The starting design was a nanobody modelled against a CbiX/SirB N-terminal domain-containing protein from a Leptospiraceae bacterium. Its CDR1 and CDR3 gathered around target residues R15, R16 and A17, while CDR2 and the framework reached toward target E24, W41, P48, P49 and N57. Every structure, gain, loss or tie here was computed, not measured.

Target: MRSNRGFILLDHGSRRAEANAVVEAVAGEIQNRRPDLSVAWAHLEICPPDLRSVVANMAEDGKREIIVHPFMLAPGKHAARDIPGLVATLESEYPQISFRVTAPIGAHPDLATIVLDRAKV

Starting nanobody: QVQLQESGGGLVQPGGSLRLSCAASGSTSSIEYMGWYRQVPGKERELVATISIIGSTYFADSARGRFTISRGNAKNTVYLQMNNLKPEDTAVYYCWSLDSDSDDPLTWGQGTQVTVSS

Folding the sequences together gives this model.
Amino acid sequence: MRSNRGFILLDHGSRRAEANAVVEAVAGEIQNRRPDLSVAWAHLEICPPDLRSVVANMAEDGKREIIVHPFMLAPGKHAARDIPGLVATLESEYPQISFRVTAPIGAHPDLATIVLDRAKV
Amino acid sequence: QVQLQESGGGLVQPGGSLRLSCAASGSTSSIEYMGWYRQVPGKERELVATISIIGSTYFADSARGRFTISRGNAKNTVYLQMNNLKPEDTAVYYCWSLDSDSDDPLTWGQGTQVTVSS
Repeated sequence: MRSNRGFILLDHGSRRAEANAVVEAVAGEIQNRRPDLSVAWAHLEICPPDLRSVVANMAEDGKREIIVHPFMLAPGKHAARDIPGLVATLESEYPQISFRVTAPIGAHPDLATIVLDRAKV
Repeated sequence: QVQLQESGGGLVQPGGSLRLSCAASGSTSSIEYMGWYRQVPGKERELVATISIIGSTYFADSARGRFTISRGNAKNTVYLQMNNLKPEDTAVYYCWSLDSDSDDPLTWGQGTQVTVSS
């Protein structure tokens, strides 16, 4: 099935495979819930795939829109500056694609629910 | 320190298959990923495939569906099975590893040539 919209979860990246597996698992769950999107993950640093390579794959696959979600509670100063800059560079390289960067997870109200659930209270 | 030794490259006709092997030695207990990049002269290395210690895999679009990657448990060996090879797969293939504990976490092999021509 071909989808016109890409959706990329972008985390910091880690040397530890178990840490990187979190974004991969969440991307899979989103893909299951939204078969109309092409869902992928990418890492800013350290471990492949990086954002540029995932965007290149989506462009080759004919995507016309790519949504980038910073998969972070609160991005650090470096990541907050570098993500918009990286996406702007990609916009220049892929004028046929519309890019949008969402807010990170941050202090989203549902996080309190998740924390209480993990604590079993 | 980790050392990586590739083998299995060679000359093959279009449509053919090759299997690359990469054996890791030295301080291998903290390796988290192994995988393959390739390089055509004059171009940057590009990702082909990775496999993690927990079994997660990733493939570049050019490899997806034609290549498989697997990891041997006993020797920290990774294999890249390449099927339905095309002339554009011609490159030097480098084994690569990512280590969680070392000051220099990335290790590269010396490369093995794959040539696909009629």

Numbering is sequential along each chain, not by an antibody scheme. All edits are to the binder, and the parent is the best design up to that point.

## Design 1: Larger aromatics

Y33W+S52Y ranked far lower than the parent, which was retained. In CDR1, Y33 had rested against target A17 and C47 and hydrogen-bonded to N20, while S52 in CDR2 only grazed A17. The variant could not be placed reliably, perhaps because the larger rings crowded this patch.

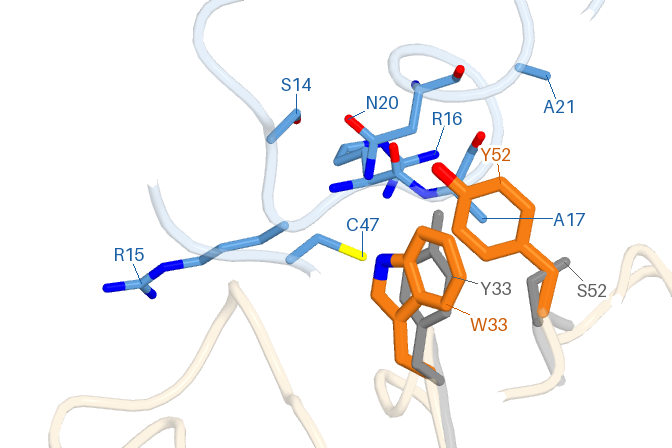
Y33W+S52Y overlaid on the parent's pose near target A17, N20 and C47, with old side chains gray, new ones orange and target residues blue. Dashes in these pictures mark polar contacts in a single prediction; some don't hold up in repeat predictions, and the text doesn't count them.

## Design 2: Three CDR3 positions

With L98K+S100N+D101E, predicted affinity fell sharply and the parent stayed. L98 had lain against target R15 and C47; the other two positions were peripheral. No dependable pose emerged. Lysine beside arginine could be repulsive, though that edit was not isolated.

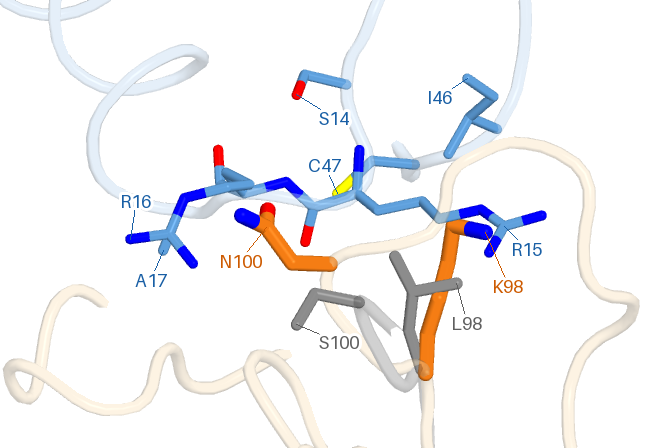
L98K+S100N overlaid on the parent's pose near target R15, R16 and C47.

## Design 3: A tyrosine and two glycines

E32Y+S52G+I54G underperformed badly in silico and was dropped. E32 in CDR1 had formed a salt bridge with target R16 and a hydrogen bond to the A17 backbone, and I54 in CDR2 had covered A17 and E18. Removing the acid while stripping CDR2 side chains may explain the uncertain placement.

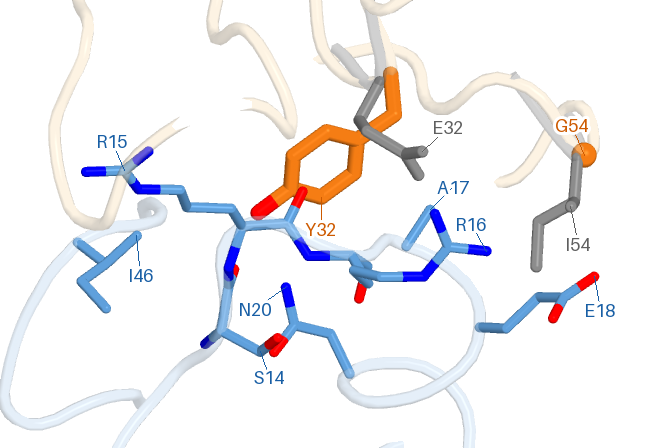
E32Y+I54G overlaid on the parent's pose near target R16, A17 and E18.

## Design 4: Adding charges

Y33E+S56K also ranked far lower and was discarded. Lysine might have paired with target E24, the hydrogen-bond partner of S56 in CDR2, but no trustworthy pose showed this. Glutamate was plausibly a poor replacement for a ring against nonpolar target A17 and C47.

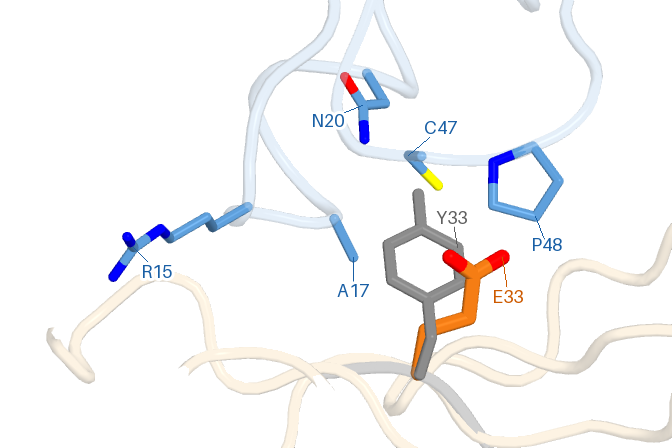
Y33E overlaid on the parent's pose near target A17, N20 and C47.

## Design 5: Either side of R15

E32Y+P105G brought a steep fall in predicted affinity, leaving the parent in place. Both original residues had touched target R15, and the variant's position was unresolved. This second E32Y result cast suspicion on the tyrosine, although glycine could also have loosened CDR3.

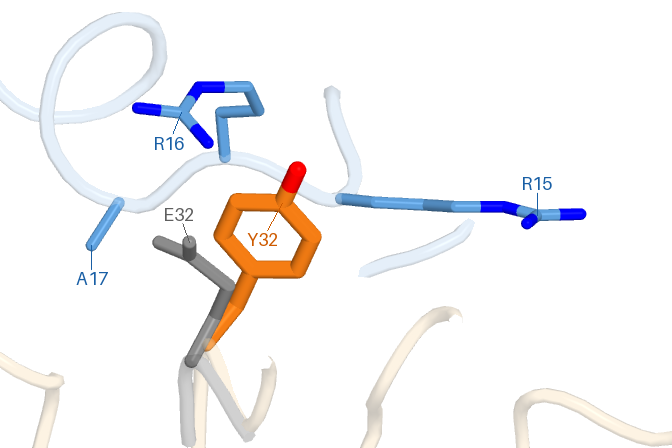
E32Y overlaid on the parent's pose near target R15, R16 and A17.

## Design 6: Around C47

Y33V+L98H greatly underperformed the parent in silico and was set aside. Both binder positions had contacted target C47. A short valine and a more polar histidine may have covered it poorly, but the modelled complex was too uncertain to tell.

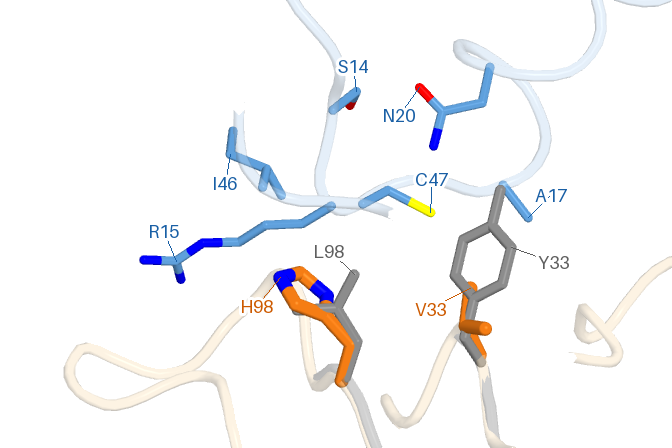
Y33V+L98H overlaid on the parent's pose near target R15, A17 and C47.

## Design 7: Conservative substitutions

E32D+S56T+Y58F ranked higher and became the parent. D32 kept the hydrogen bond to the target A17 backbone but gave up the R16 salt bridge. T56 kept its bond to target E24 and, with an extra methyl group, added packing against E24 and W41. In CDR2, F58 lost tyrosine's W41 contact and N57 hydrogen bond, settling against target P49, S53 and V54.

The backbones of binder F59 and D61 now bonded to target N57, and binder T50 met P48, while I54 left E18. Better nonpolar packing may have outweighed the losses, though no single edit could be credited.

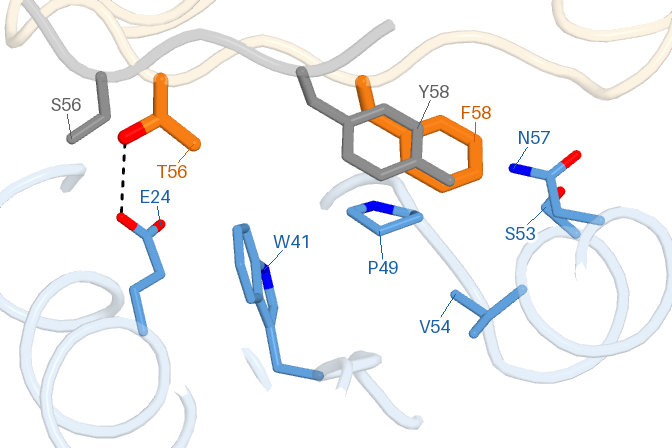
Y58F+S56T with target E24, W41, P49, S53, V54 and N57.

## Design 8: Two phenylalanines

Predicted affinity dropped heavily with Y33F+L98F, so design 7 remained the parent. F33 lacked the hydroxyl for bonding to target N20, and F98 put a bulkier group where leucine had met R15 and C47. Either might account for the ill-defined pose.

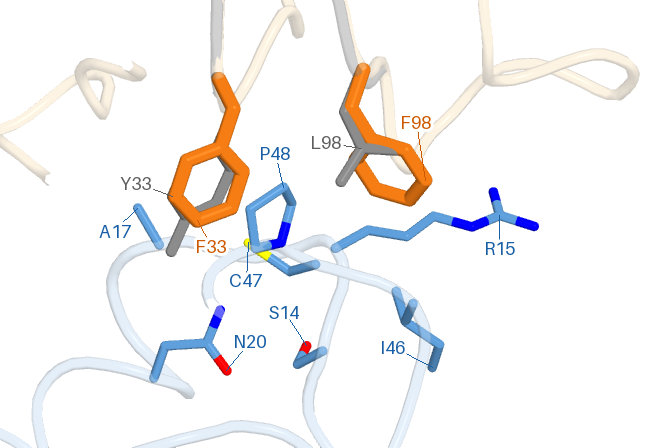
Y33F+L98F overlaid on the parent's pose near target R15, N20 and C47.

## Design 9: Charge in CDR3

S100R+D103S outperformed the parent in silico and was carried forward. R100 touched target R15 and R16, as serine had, and brought a like charge close to R16. Position 103 made no persistent target contact before or after. The contacts did not explain the gain.

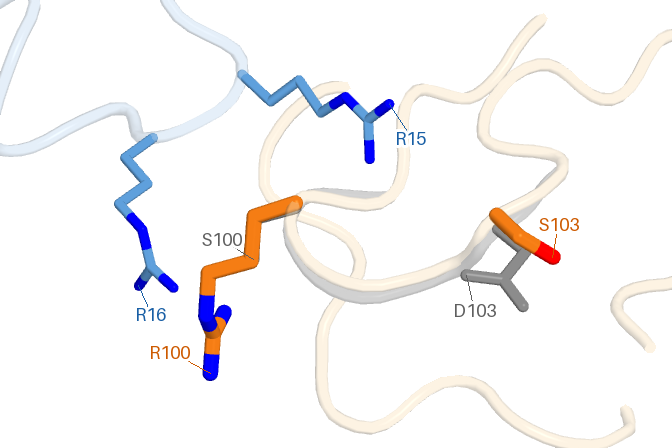
S100R+D103S with target R15 and R16.

## Design 10: Rings to branched chains

Y33I+F58L ranked far below design 9 and was abandoned, with no reliable pose. Both replacements were hydrophobic, but probably could not reproduce the flat rings against target A17 and C47 on one side and P49 and V54 on the other.

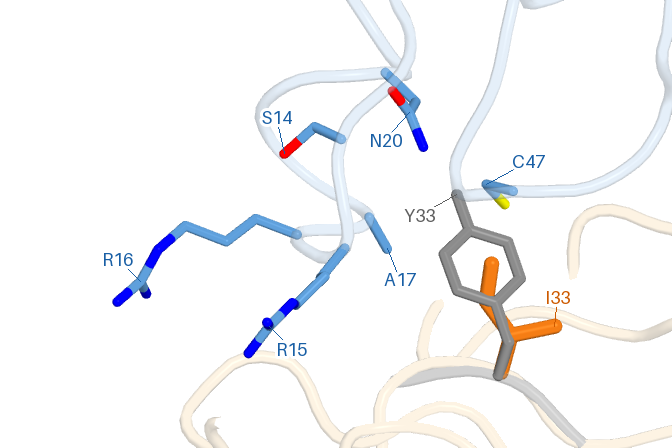
Y33I overlaid on the parent's pose near target A17, N20 and C47.

## Design 11: CDR2 and position 100

For I54P+F58S+R100E, predicted affinity fell a long way and the parent stood. Glutamate looked complementary to target R16, but the variant found no convincing placement. Proline may have distorted CDR2 near target A17, and serine removed the ring beside P49, so any benefit could have been masked.

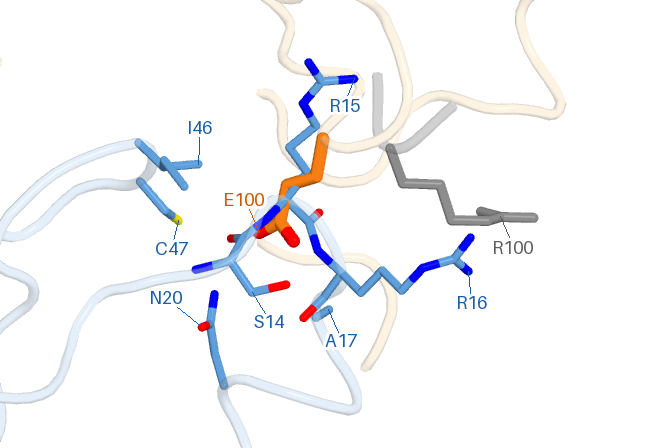
R100E overlaid on the parent's pose near target R15 and R16.

## Design 12: Positions 33 and 50

Y33N+T50V ranked lower and was not kept, although it held a defined pose. N33 still touched target C47 but lost A17 and the N20 hydrogen bond. V50 met target P48 just as threonine had.

Binder D32 lost its bond to target A17, I54 left A17, and T56 no longer packed against E24. New contacts, from binder L47, S52 and I53 to target P49, E24 and A17 respectively, apparently did not compensate. The rearrangement suggested that Y33 helped position its neighbours.

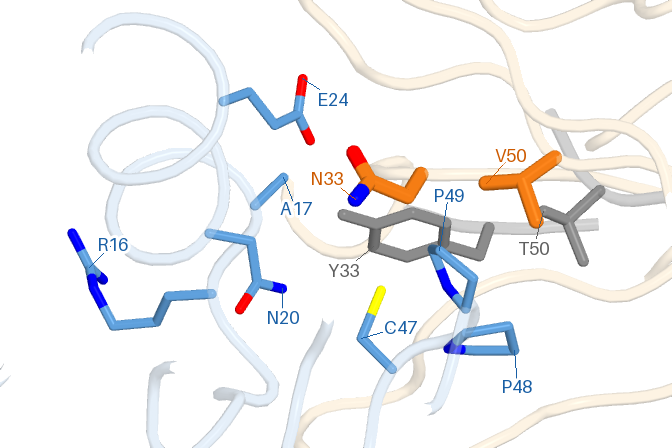
Y33N+T50V with target A17, N20, C47 and P48.

## Design 13: Polar replacements

F58Q+S102E underperformed severely in silico and was dropped, its placement uncertain. S102 had bonded to target R15 through its backbone, which glutamate could in principle still do. Exchanging the ring beside target P49 and V54 for a polar amide seemed the likelier cause.

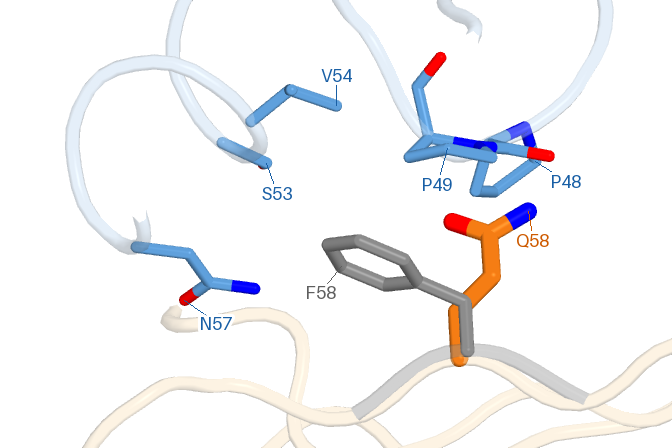
F58Q overlaid on the parent's pose near target P49, S53 and V54.

## Design 14: Beta-branched residues

Y33I+S102T ranked far lower, and design 9 stayed the parent. Again no credible pose appeared. Isoleucine could not replace the tyrosine's bond to target N20, and threonine may have altered the CDR3 backbone beside R15.

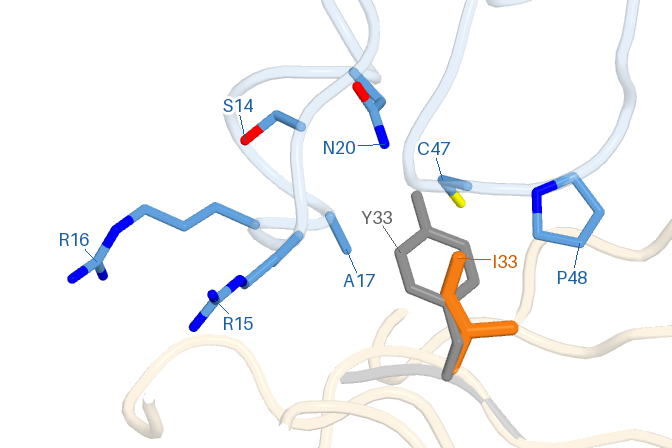
Y33I overlaid on the parent's pose near target A17, N20 and C47.

## Design 15: Leucine and proline

Predicted affinity rose with I54L+L106P, making it the new parent. L54 covered target A17 as isoleucine had, and position 106 in CDR3 had no lasting target contact either way. However, the backbones of binder D99 and D104 gained hydrogen bonds to target R15, while R100 and P105 stopped packing against it. Proline may have reshaped the loop, though the edits were not separated.

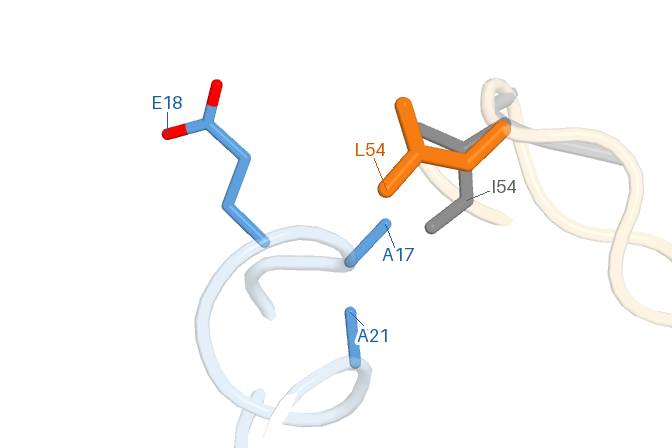
I54L with target A17, E18 and A21.

## Design 16: Adding hydroxyls

F58Y+D99S underperformed design 15 in silico and was not adopted. S99 preserved the backbone bond to target R15. Y58 regained its hydrogen bond to target N57 and kept P49, but lost S53 and V54. Binder R64 also lost its bond to the target N57 backbone, and binder D61 approached the like-charged target D61. Together with design 7, this suggested that phenylalanine suited the site better.

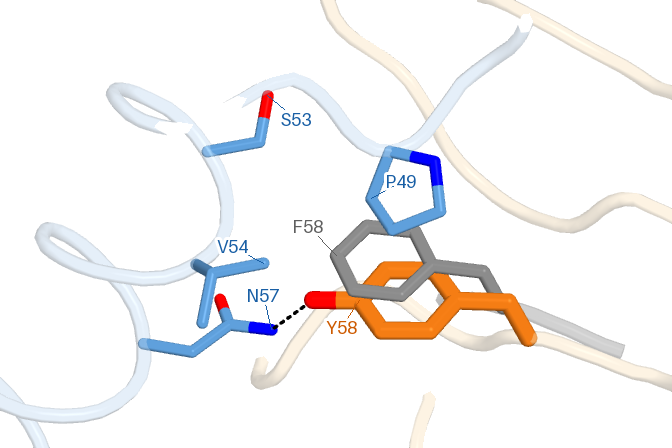
F58Y with target P49, S53, V54 and N57.

## The best design

Design 15 finished best, ranking far above the start with a confidently predicted interface. It carried E32D+I54L+S56T+Y58F+S100R+D103S+L106P.

Final nanobody: QVQLQESGGGLVQPGGSLRLSCAASGSTSSIDYMGWYRQVPGKERELVATISILGTTFFADSARGRFTISRGNAKNTVYLQMNNLKPEDTAVYYCWSLDRDSSDPPTWGQGTQVTVSS

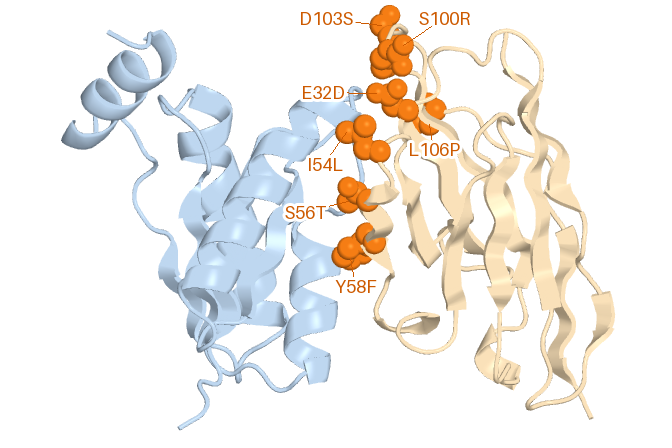
The final complex, with the target pale blue, the binder pale orange and side chains that differ from the start as orange spheres.

## What this target wants

Because edits always came in groups, individual preferences remain inferences. The predictions favored tyrosine at binder position 33, covering target A17 and C47 while bonding to N20, and phenylalanine at 58, against target P49, S53 and V54. Around these they favored a short acid at 32 and an aliphatic residue at 54 beside target A17, threonine at 56 for E24 and W41, and leucine at 98 against R15 and C47.

In the best model, target R15 was held by the CDR3 backbone at 99, 102 and 104, and R16 paired with binder D101. Binder L47, T50 and W96 surrounded target P48, while F59, D61 and R64 bonded to target N57.

The predictions argued against replacing Y33 or L98, putting tyrosine at 32, or removing the ring at 58, since every design that did so ranked lower. They favored modest edits that kept those side chains fitted to the target and let the CDR3 backbone meet R15.